# Mutating an antibody Fv against a transposase

The target is a transposase, an enzyme that moves DNA segments, and this sequence may cover just one domain.

Target: MTIKSRRKHSAAFKAKIALEAVCGERTVAELAQQYEVHLSQIADWKRLLLERATDVFGAPSAPTTPTVDLKELHAKIGQLTLEKDFLQAALSKAELLSVGR

Starting Fv: VH: QVQLQQSGPDVVRPGVSVKISCKGSGYLLTRSQPHWVKQSHAKSLEWIGVIFTSKGRTKYNQKFKGKAAITVDKSSSTAYLELARLTSEDSAIYYCASVGVFGTDDYWGQGTSVTVSS VL: DIVLTQSPATLSVTPGDSVSLSCRASQTVVRELHWYQQKSHESPRLLIKYATFRASGIPSRFSGSGSGTDFTLSINSVETEDFGMYFCQQSAAYPFTFGAGTKLELK

This is the structural model for those sequences.
């Protein structure tokens, strides 16, 4: 039985492990054991890297929405008790990210 | 054009060793990991092991530890499989395969038949 | 070792039929499952890598699906050059293992 403590994984940590998985010297099973991370998490990180690799080399982006995550935006608004005009702008951007208008 | 060319078939007596070569054209071997696979029945494929060419590290299927030795000669772009103390159970076709990193194709040699006869 | 069980052992079909080949793993291989074709007197040829990605030069009539323990290779409208053996292989854990294969043959 393996007891696994909950850790927050930085983007750098995920990228490192995903790259190691793509390089193929260690299997996803070996990486799971070595870094004490669930096998399915490593598989997800590897898949995301493989599917999103072109985002690294994509064309210059047009002026678009800020790179603020919707969940993070909601949490920041709730914790900071920001003014309503800021919240409306943030929610409008979140609507653009989630579904077509 | 990338190819993996294996050495020709061997018919040997029990108890001897054989060494199978797998020559890659170009830099394929330096950018990939040569694997060896045994096919003793038309439907029965067994992974023997791999060599990671940058450091020469090997990984073996436990079933083949003590039987198989995988090496590489980087200067000639050639991987080798040596099989020790052959028995009739070692009679098979042996393949080398070069597995690429993300976005590359797998390449397989043509296979090398080893027949152990008394 | 991860056991890969392929079914059926043999499929007898007529050209133009569509077929599905099954591969089941004894434990999760997530998406580290690959499909190979082997015709008589030839080396294995990679068809599908990582469960769903077609290898270079493989016709679109071949497709793969599944994750975890249950995987399927589908051939839409079998052609005469498709007859032969089909193997699944996992790379999720050492040692790498193969299924026993499915023979696709003319009815």

Every structure here is computed, and every effect on binding comes from a model's assessment of the interface rather than from measurement. Numbering is sequential along each chain. Binder residues are marked VH or VL, and unmarked residues belong to the target.

The site centres on a loop, Gly24 to Thr27, its flanking helices and a helical face from Leu39 to Glu51. Each design is built from, and compared with, the best so far: the incumbent.

## Design 1

Combining VH K59R, VL E32L and VL Y94P makes predicted binding far weaker. No reliable pose emerges. Leucine cannot keep VL Glu32's salt bridge to Lys46, and proline cannot reproduce VL Tyr94's hydrogen bond to the Glu25 backbone. Either loss could matter.

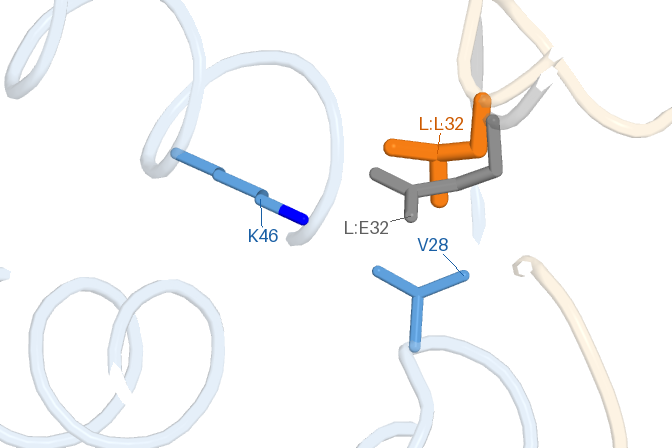
VL E32L beside Val28 and Lys46, with the old side chain gray, the new one orange and target residues blue. Throughout, dashed lines are the polar contacts of just the one model drawn; a bond that most other predictions lack is treated as absent in the text.

## Design 2

Within the binder, VL T28Y and VL Y50I decrease predicted affinity for the target. VL Thr28 only grazes Leu39, while VL Tyr50 lies against Lys46. Branched isoleucine may fit there poorly, but the new pose is too uncertain to tell.

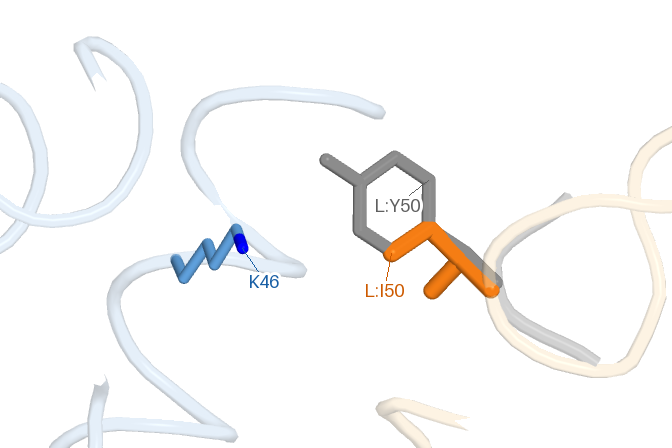
VL Y50I beside Lys46.

## Design 3

The VH F102I, VL A92V variant is predicted to bind about as well. VL Val92 keeps the backbone hydrogen bonds to Thr27 and Ala29 and adds packing against Val28. VH Ile102 retains Val22 but loses Ala53, so gain and loss may cancel. The starting Fv remains the incumbent.

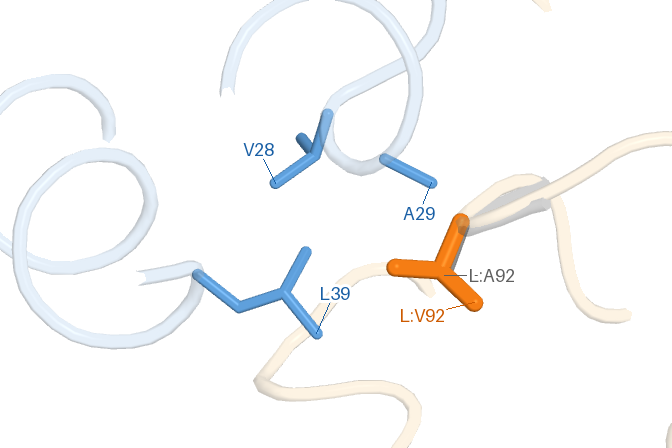
VL A92V near Val28, Ala29 and Leu39.

## Design 4

Together, VH R57Q, VH V101A and VL V30A weaken modelled binding. Glutamine lacks the charge for VH Arg57's salt bridge to Glu25, and the alanines trim side chains resting on Val22 (VH) and on Leu39 and Ala43 (VL). Without a dependable pose, the cause stays open.

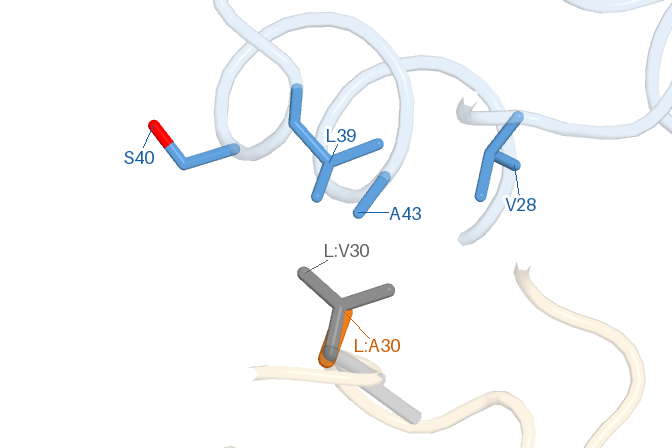
VL V30A near Leu39, Ser40 and Ala43.

## Design 5

VH K55R, VL S91T and VL A92V increase the binder's predicted affinity. VL Val92 again adds nonpolar contact with Val28, a plausible contributor, though not an isolated one. VH Arg55 makes no lasting contact, and VL Thr91 just brushes Thr27, as serine did. The pose shifts, and VH Arg57 trades its Glu25 salt bridge for a hydrogen bond to that residue's backbone. All three mutations carry forward.

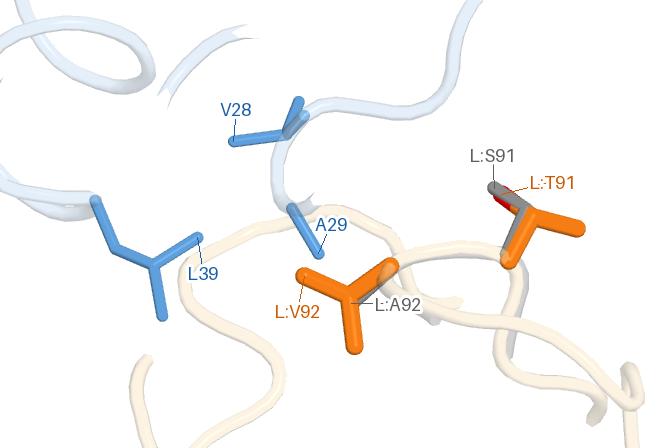
VL A92V and VL S91T, with Val28, Ala29 and Leu39.

## Design 6

The variant with VH F102I, VL Y50L and VL F53I is expected to bind about as well as the incumbent. VH Ile102 keeps Val22 and VL Leu50 keeps Lys46, but packing against Ile77, Leu50 and Glu51 disappears. These outer contacts seem dispensable. The incumbent stays.

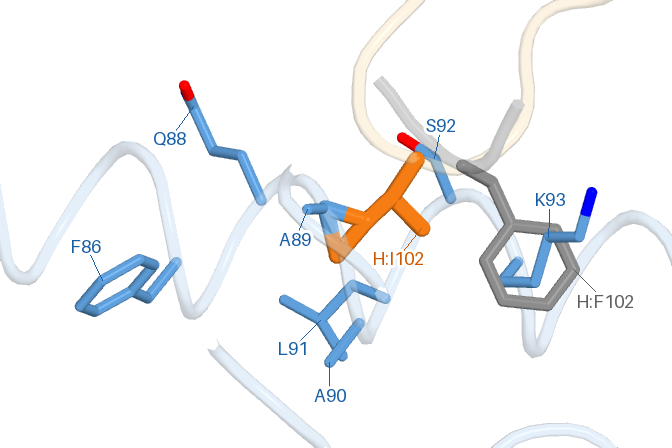
VH F102I with Phe86 and Gln88 through Lys93.

## Design 7

VH V101P, VH F102I and VL V92A make computed binding weaker. Proline gives up light contact with Val22 and Cys23, and VH Ile102 exchanges Ile77 for Leu50. VL Ala92 keeps its backbone hydrogen bonds but no longer reaches Val28, suggesting that the side chain matters too.

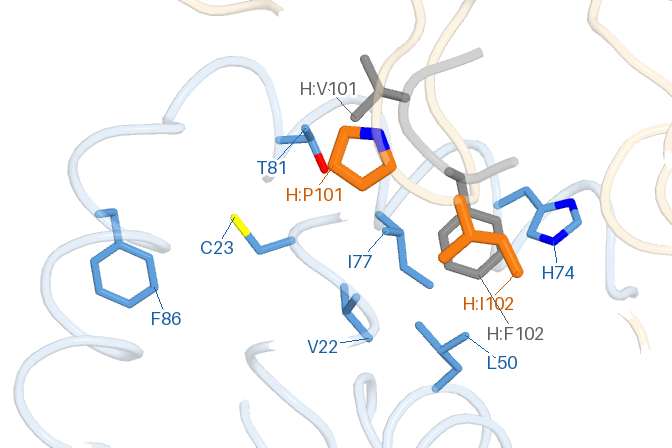
VH F102I and VH V101P, with Val22, Cys23, Leu50 and Ile77.

## Design 8

The VH T53P and VL F53M changes leave predicted affinity essentially unaltered. VH position 53 makes no stable contact either way. VL Met53 only skims Leu50, whereas phenylalanine covers Leu50 and Glu51, so the ring appears optional. Neither mutation is kept.

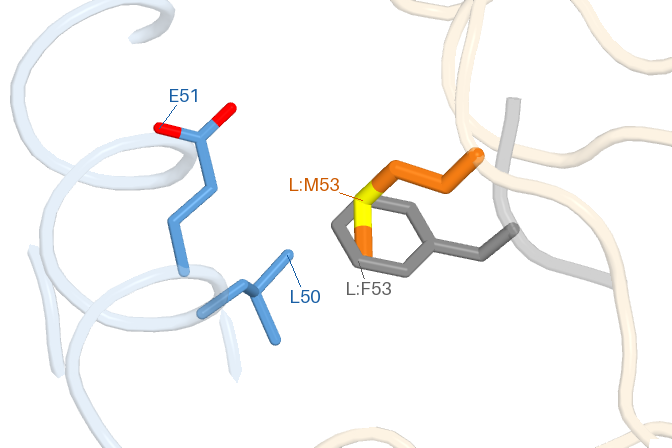
VL F53M beside Leu50 and Glu51.

## Design 9

The VL R31T, VL Y94R variant is predicted to bind better. Threonine still packs against Arg47 but removes a positive charge from beside it. VL Arg94 keeps tyrosine's contact with Thr27, hydrogen-bonds to the Gly24 and Glu25 backbone, and takes over the Glu30 salt bridge from VH Lys59. Both changes suit the local charges, and either could explain the gain. This design becomes the incumbent.

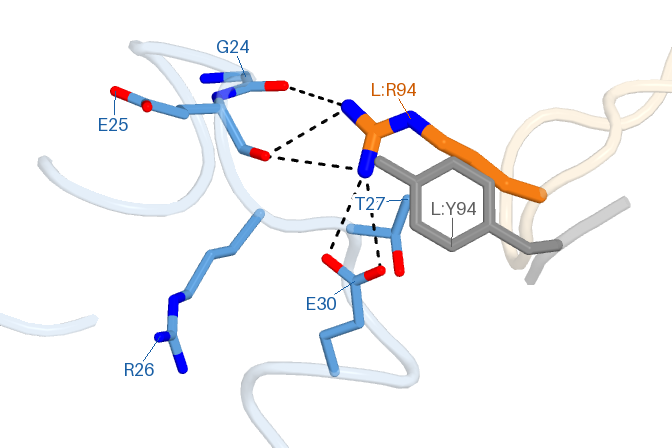
VL Y94R with Gly24 through Thr27 and Glu30.

## Design 10

Adding VH T30L and VL F53M makes modelled binding little different. VH position 30 stays off the interface. VL Met53 keeps Glu51 and swaps Arg47 for Leu50, while VL Tyr50 picks up Arg47, perhaps compensating. The incumbent is unchanged.

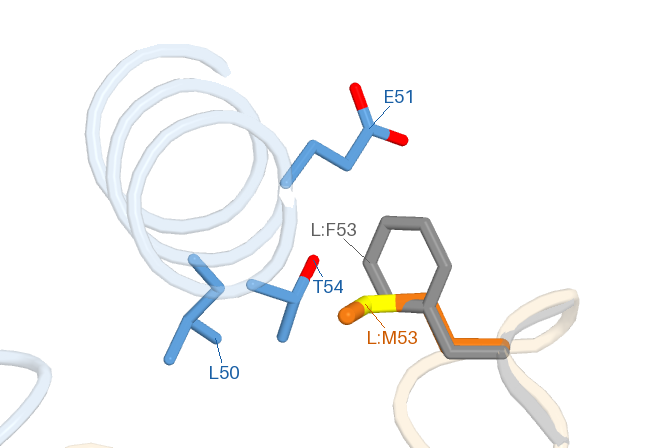
VL F53M near Leu50, Glu51 and Thr54.

## Design 11

VL F53M with VL R94H does not appreciably alter predicted affinity. Methionine holds Arg47 but not Glu51. Histidine still packs on Thr27 but loses arginine's hydrogen bonds and salt bridge. VH Lys59 pairs with Glu30 again, which may soften the loss. Neither mutation is adopted.

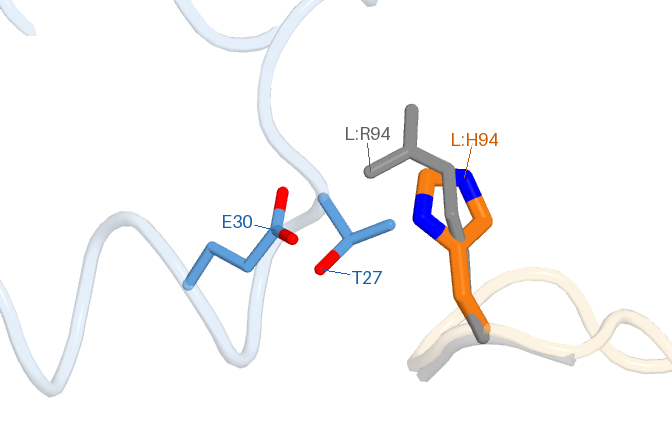
VL R94H near Thr27 and Glu30.

## Design 12

The VL E32D, VL T91I variant is predicted to bind far worse. Aspartate, one carbon shorter, keeps the Lys46 salt bridge but loses Val28. The bulkier VL Ile91 grazes Lys46 instead of Thr27, and the pose shifts. Keeping the charge pair does not rescue this combination.

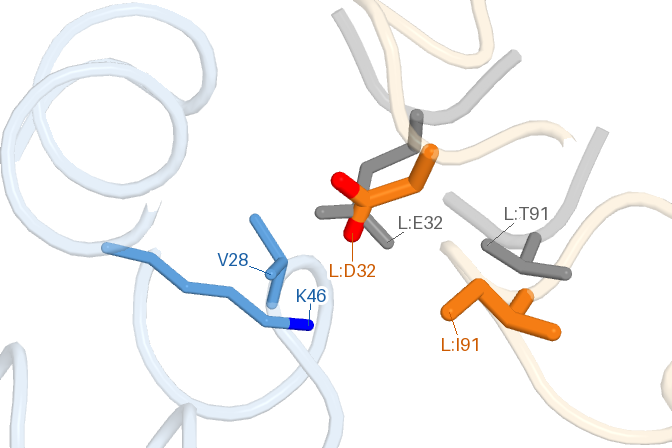
VL E32D and VL T91I, with Val28 and Lys46.

## Design 13

VL V30H, VL F53Q and VL V92E make predicted binding much weaker. The model cannot settle on a pose. All three replace nonpolar side chains with polar ones. A carboxylate against Val28 could be costly, as could histidine crowding Leu39 and Ala43.

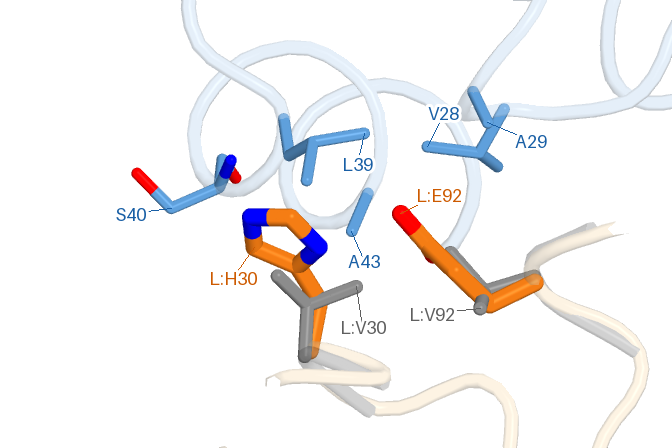
VL V30H and VL V92E, with Val28, Ala29, Leu39 and Ala43.

## Design 14

Within the binder, VH R57Y and VL V92A decrease computed affinity. Tyrosine packs against and hydrogen-bonds to Glu25, where the incumbent's VH Arg57 has no lasting contact. VL Ala92, however, again lets go of Val28, making it the likelier cause.

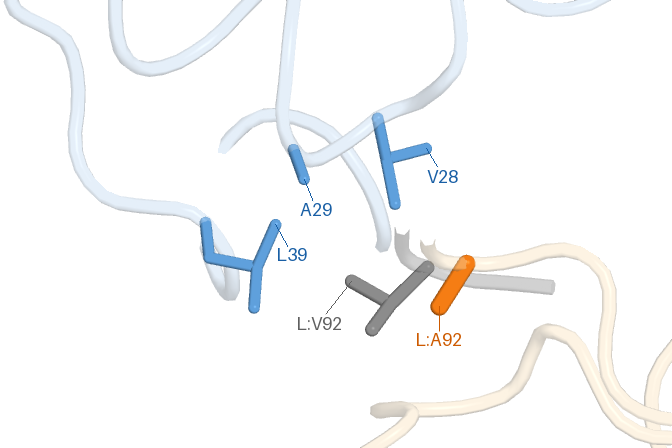
VL V92A near Val28, Ala29 and Leu39.

## Design 15

The variant carrying VL E32Y, VL V92A and VL F96M is expected to bind far worse. The Fv adopts a different pose. Tyrosine touches Val28 but cannot form the Lys46 salt bridge, alanine loses Val28, and methionine loses Thr27. Several neighbouring contacts vanish at once, so their costs cannot be separated.

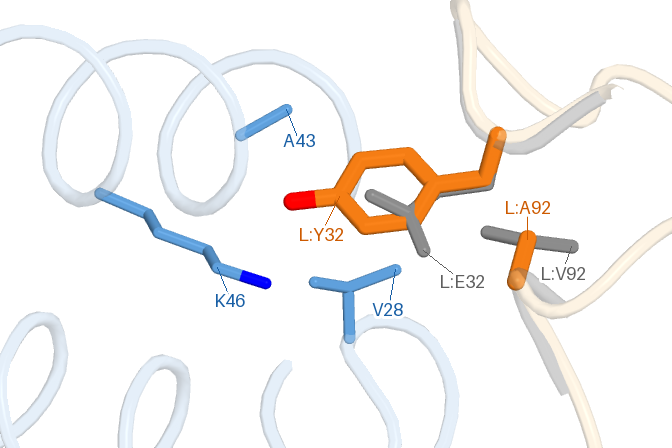
VL V92A and VL E32Y, with Val28, Ala43 and Lys46.

## Design 16

VL T28S, VL Y50S and VL R94A sharply weaken modelled binding. VL Ser28 loses a marginal contact. VL Ser50 gives up Lys46 and Leu50, leaving only a backbone hydrogen bond to Arg47. VL Ala94 loses arginine's polar contacts and scarcely reaches Thr27. VH Lys59 recovers Glu30, but that apparently cannot make up for the lost side chains.

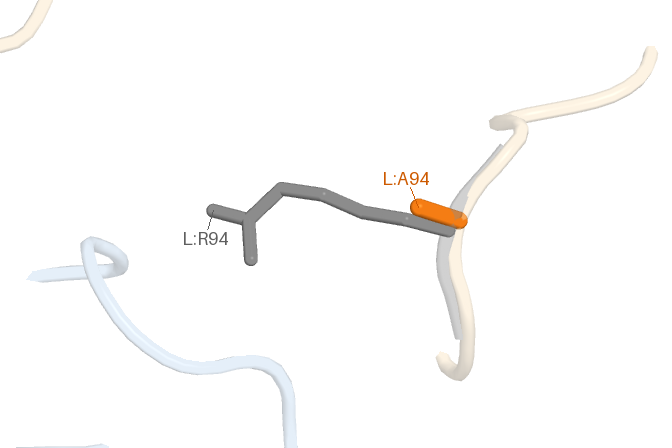
VL R94A, with no target residue close enough to draw.

## Design 17

The VH Q33S and VL F96T changes lower predicted affinity. Serine seems too short for glutamine's hydrogen bond to the Cys23 backbone, and threonine loses phenylalanine's packing on Thr27. A salt bridge from VH Arg55 to Glu25, present in the incumbent, also disappears.

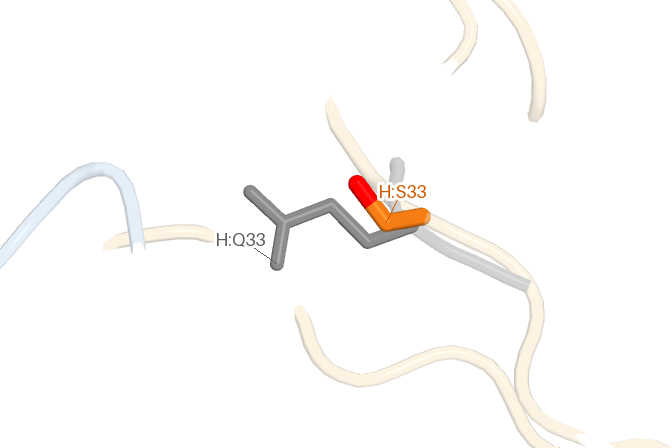
VH Q33S, with no target residue near enough to show.

## Design 18

The VL V30A, VL F53M variant is predicted to bind better. Alanine only grazes Leu39, Ser40 and Ala43, where valine packs, and methionine keeps Glu51 but releases Arg47. In the shifted pose, VL Glu32 adds packing against Lys46, while VH Arg55 loses Glu25. The contacts do not clearly explain the gain, and neither mutation brought improvement in its earlier combinations. Both carry forward.

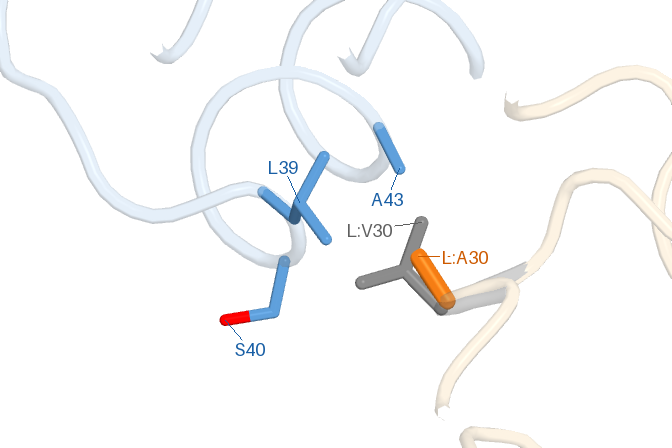
VL V30A beside Leu39, Ser40 and Ala43.

## What the target wants

Design 18 is the best overall, with a confidently modelled interface and far stronger predicted binding than the start. It carries VH K55R and VL V30A, R31T, F53M, S91T, A92V and Y94R.

Final Fv: VH: QVQLQQSGPDVVRPGVSVKISCKGSGYLLTRSQPHWVKQSHAKSLEWIGVIFTSRGRTKYNQKFKGKAAITVDKSSSTAYLELARLTSEDSAIYYCASVGVFGTDDYWGQGTSVTVSS VL: DIVLTQSPATLSVTPGDSVSLSCRASQTVATELHWYQQKSHESPRLLIKYATMRASGIPSRFSGSGSGTDFTLSINSVETEDFGMYFCQQTVARPFTFGAGTKLELK

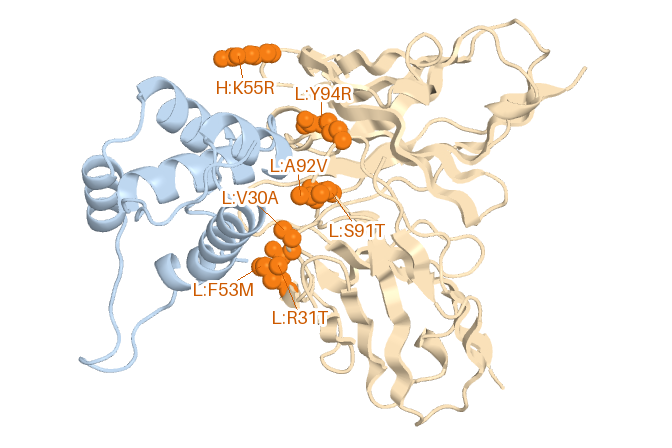
The final complex, with the target pale blue, the binder pale orange and side chains that differ from the start as orange spheres.

Because mutations always come in groups, preferences at single positions are inferences. The predictions favor gripping the stretch from Cys23 to Glu30, mainly through VL. That means valine at VL 92 against Val28, and a large residue at VL 94 on Thr27, where arginine also reaches Glu30 and the loop backbone. VL Phe96 on Thr27 and VH Gln33 on the Cys23 backbone complete the grip.

On the helical face, they favor glutamate at VL 32, which touches Val28 while pairing with Lys46, and tyrosine or leucine at VL 50 against Lys46. Neutral threonine at VL 31 suits Arg47. VL 53 and VH 102 tolerate other nonpolar side chains.

The predictions argue against replacing VL Glu32, shrinking VL 50 to serine, putting alanine or proline at VL 94, and putting alanine or glutamate at VL 92.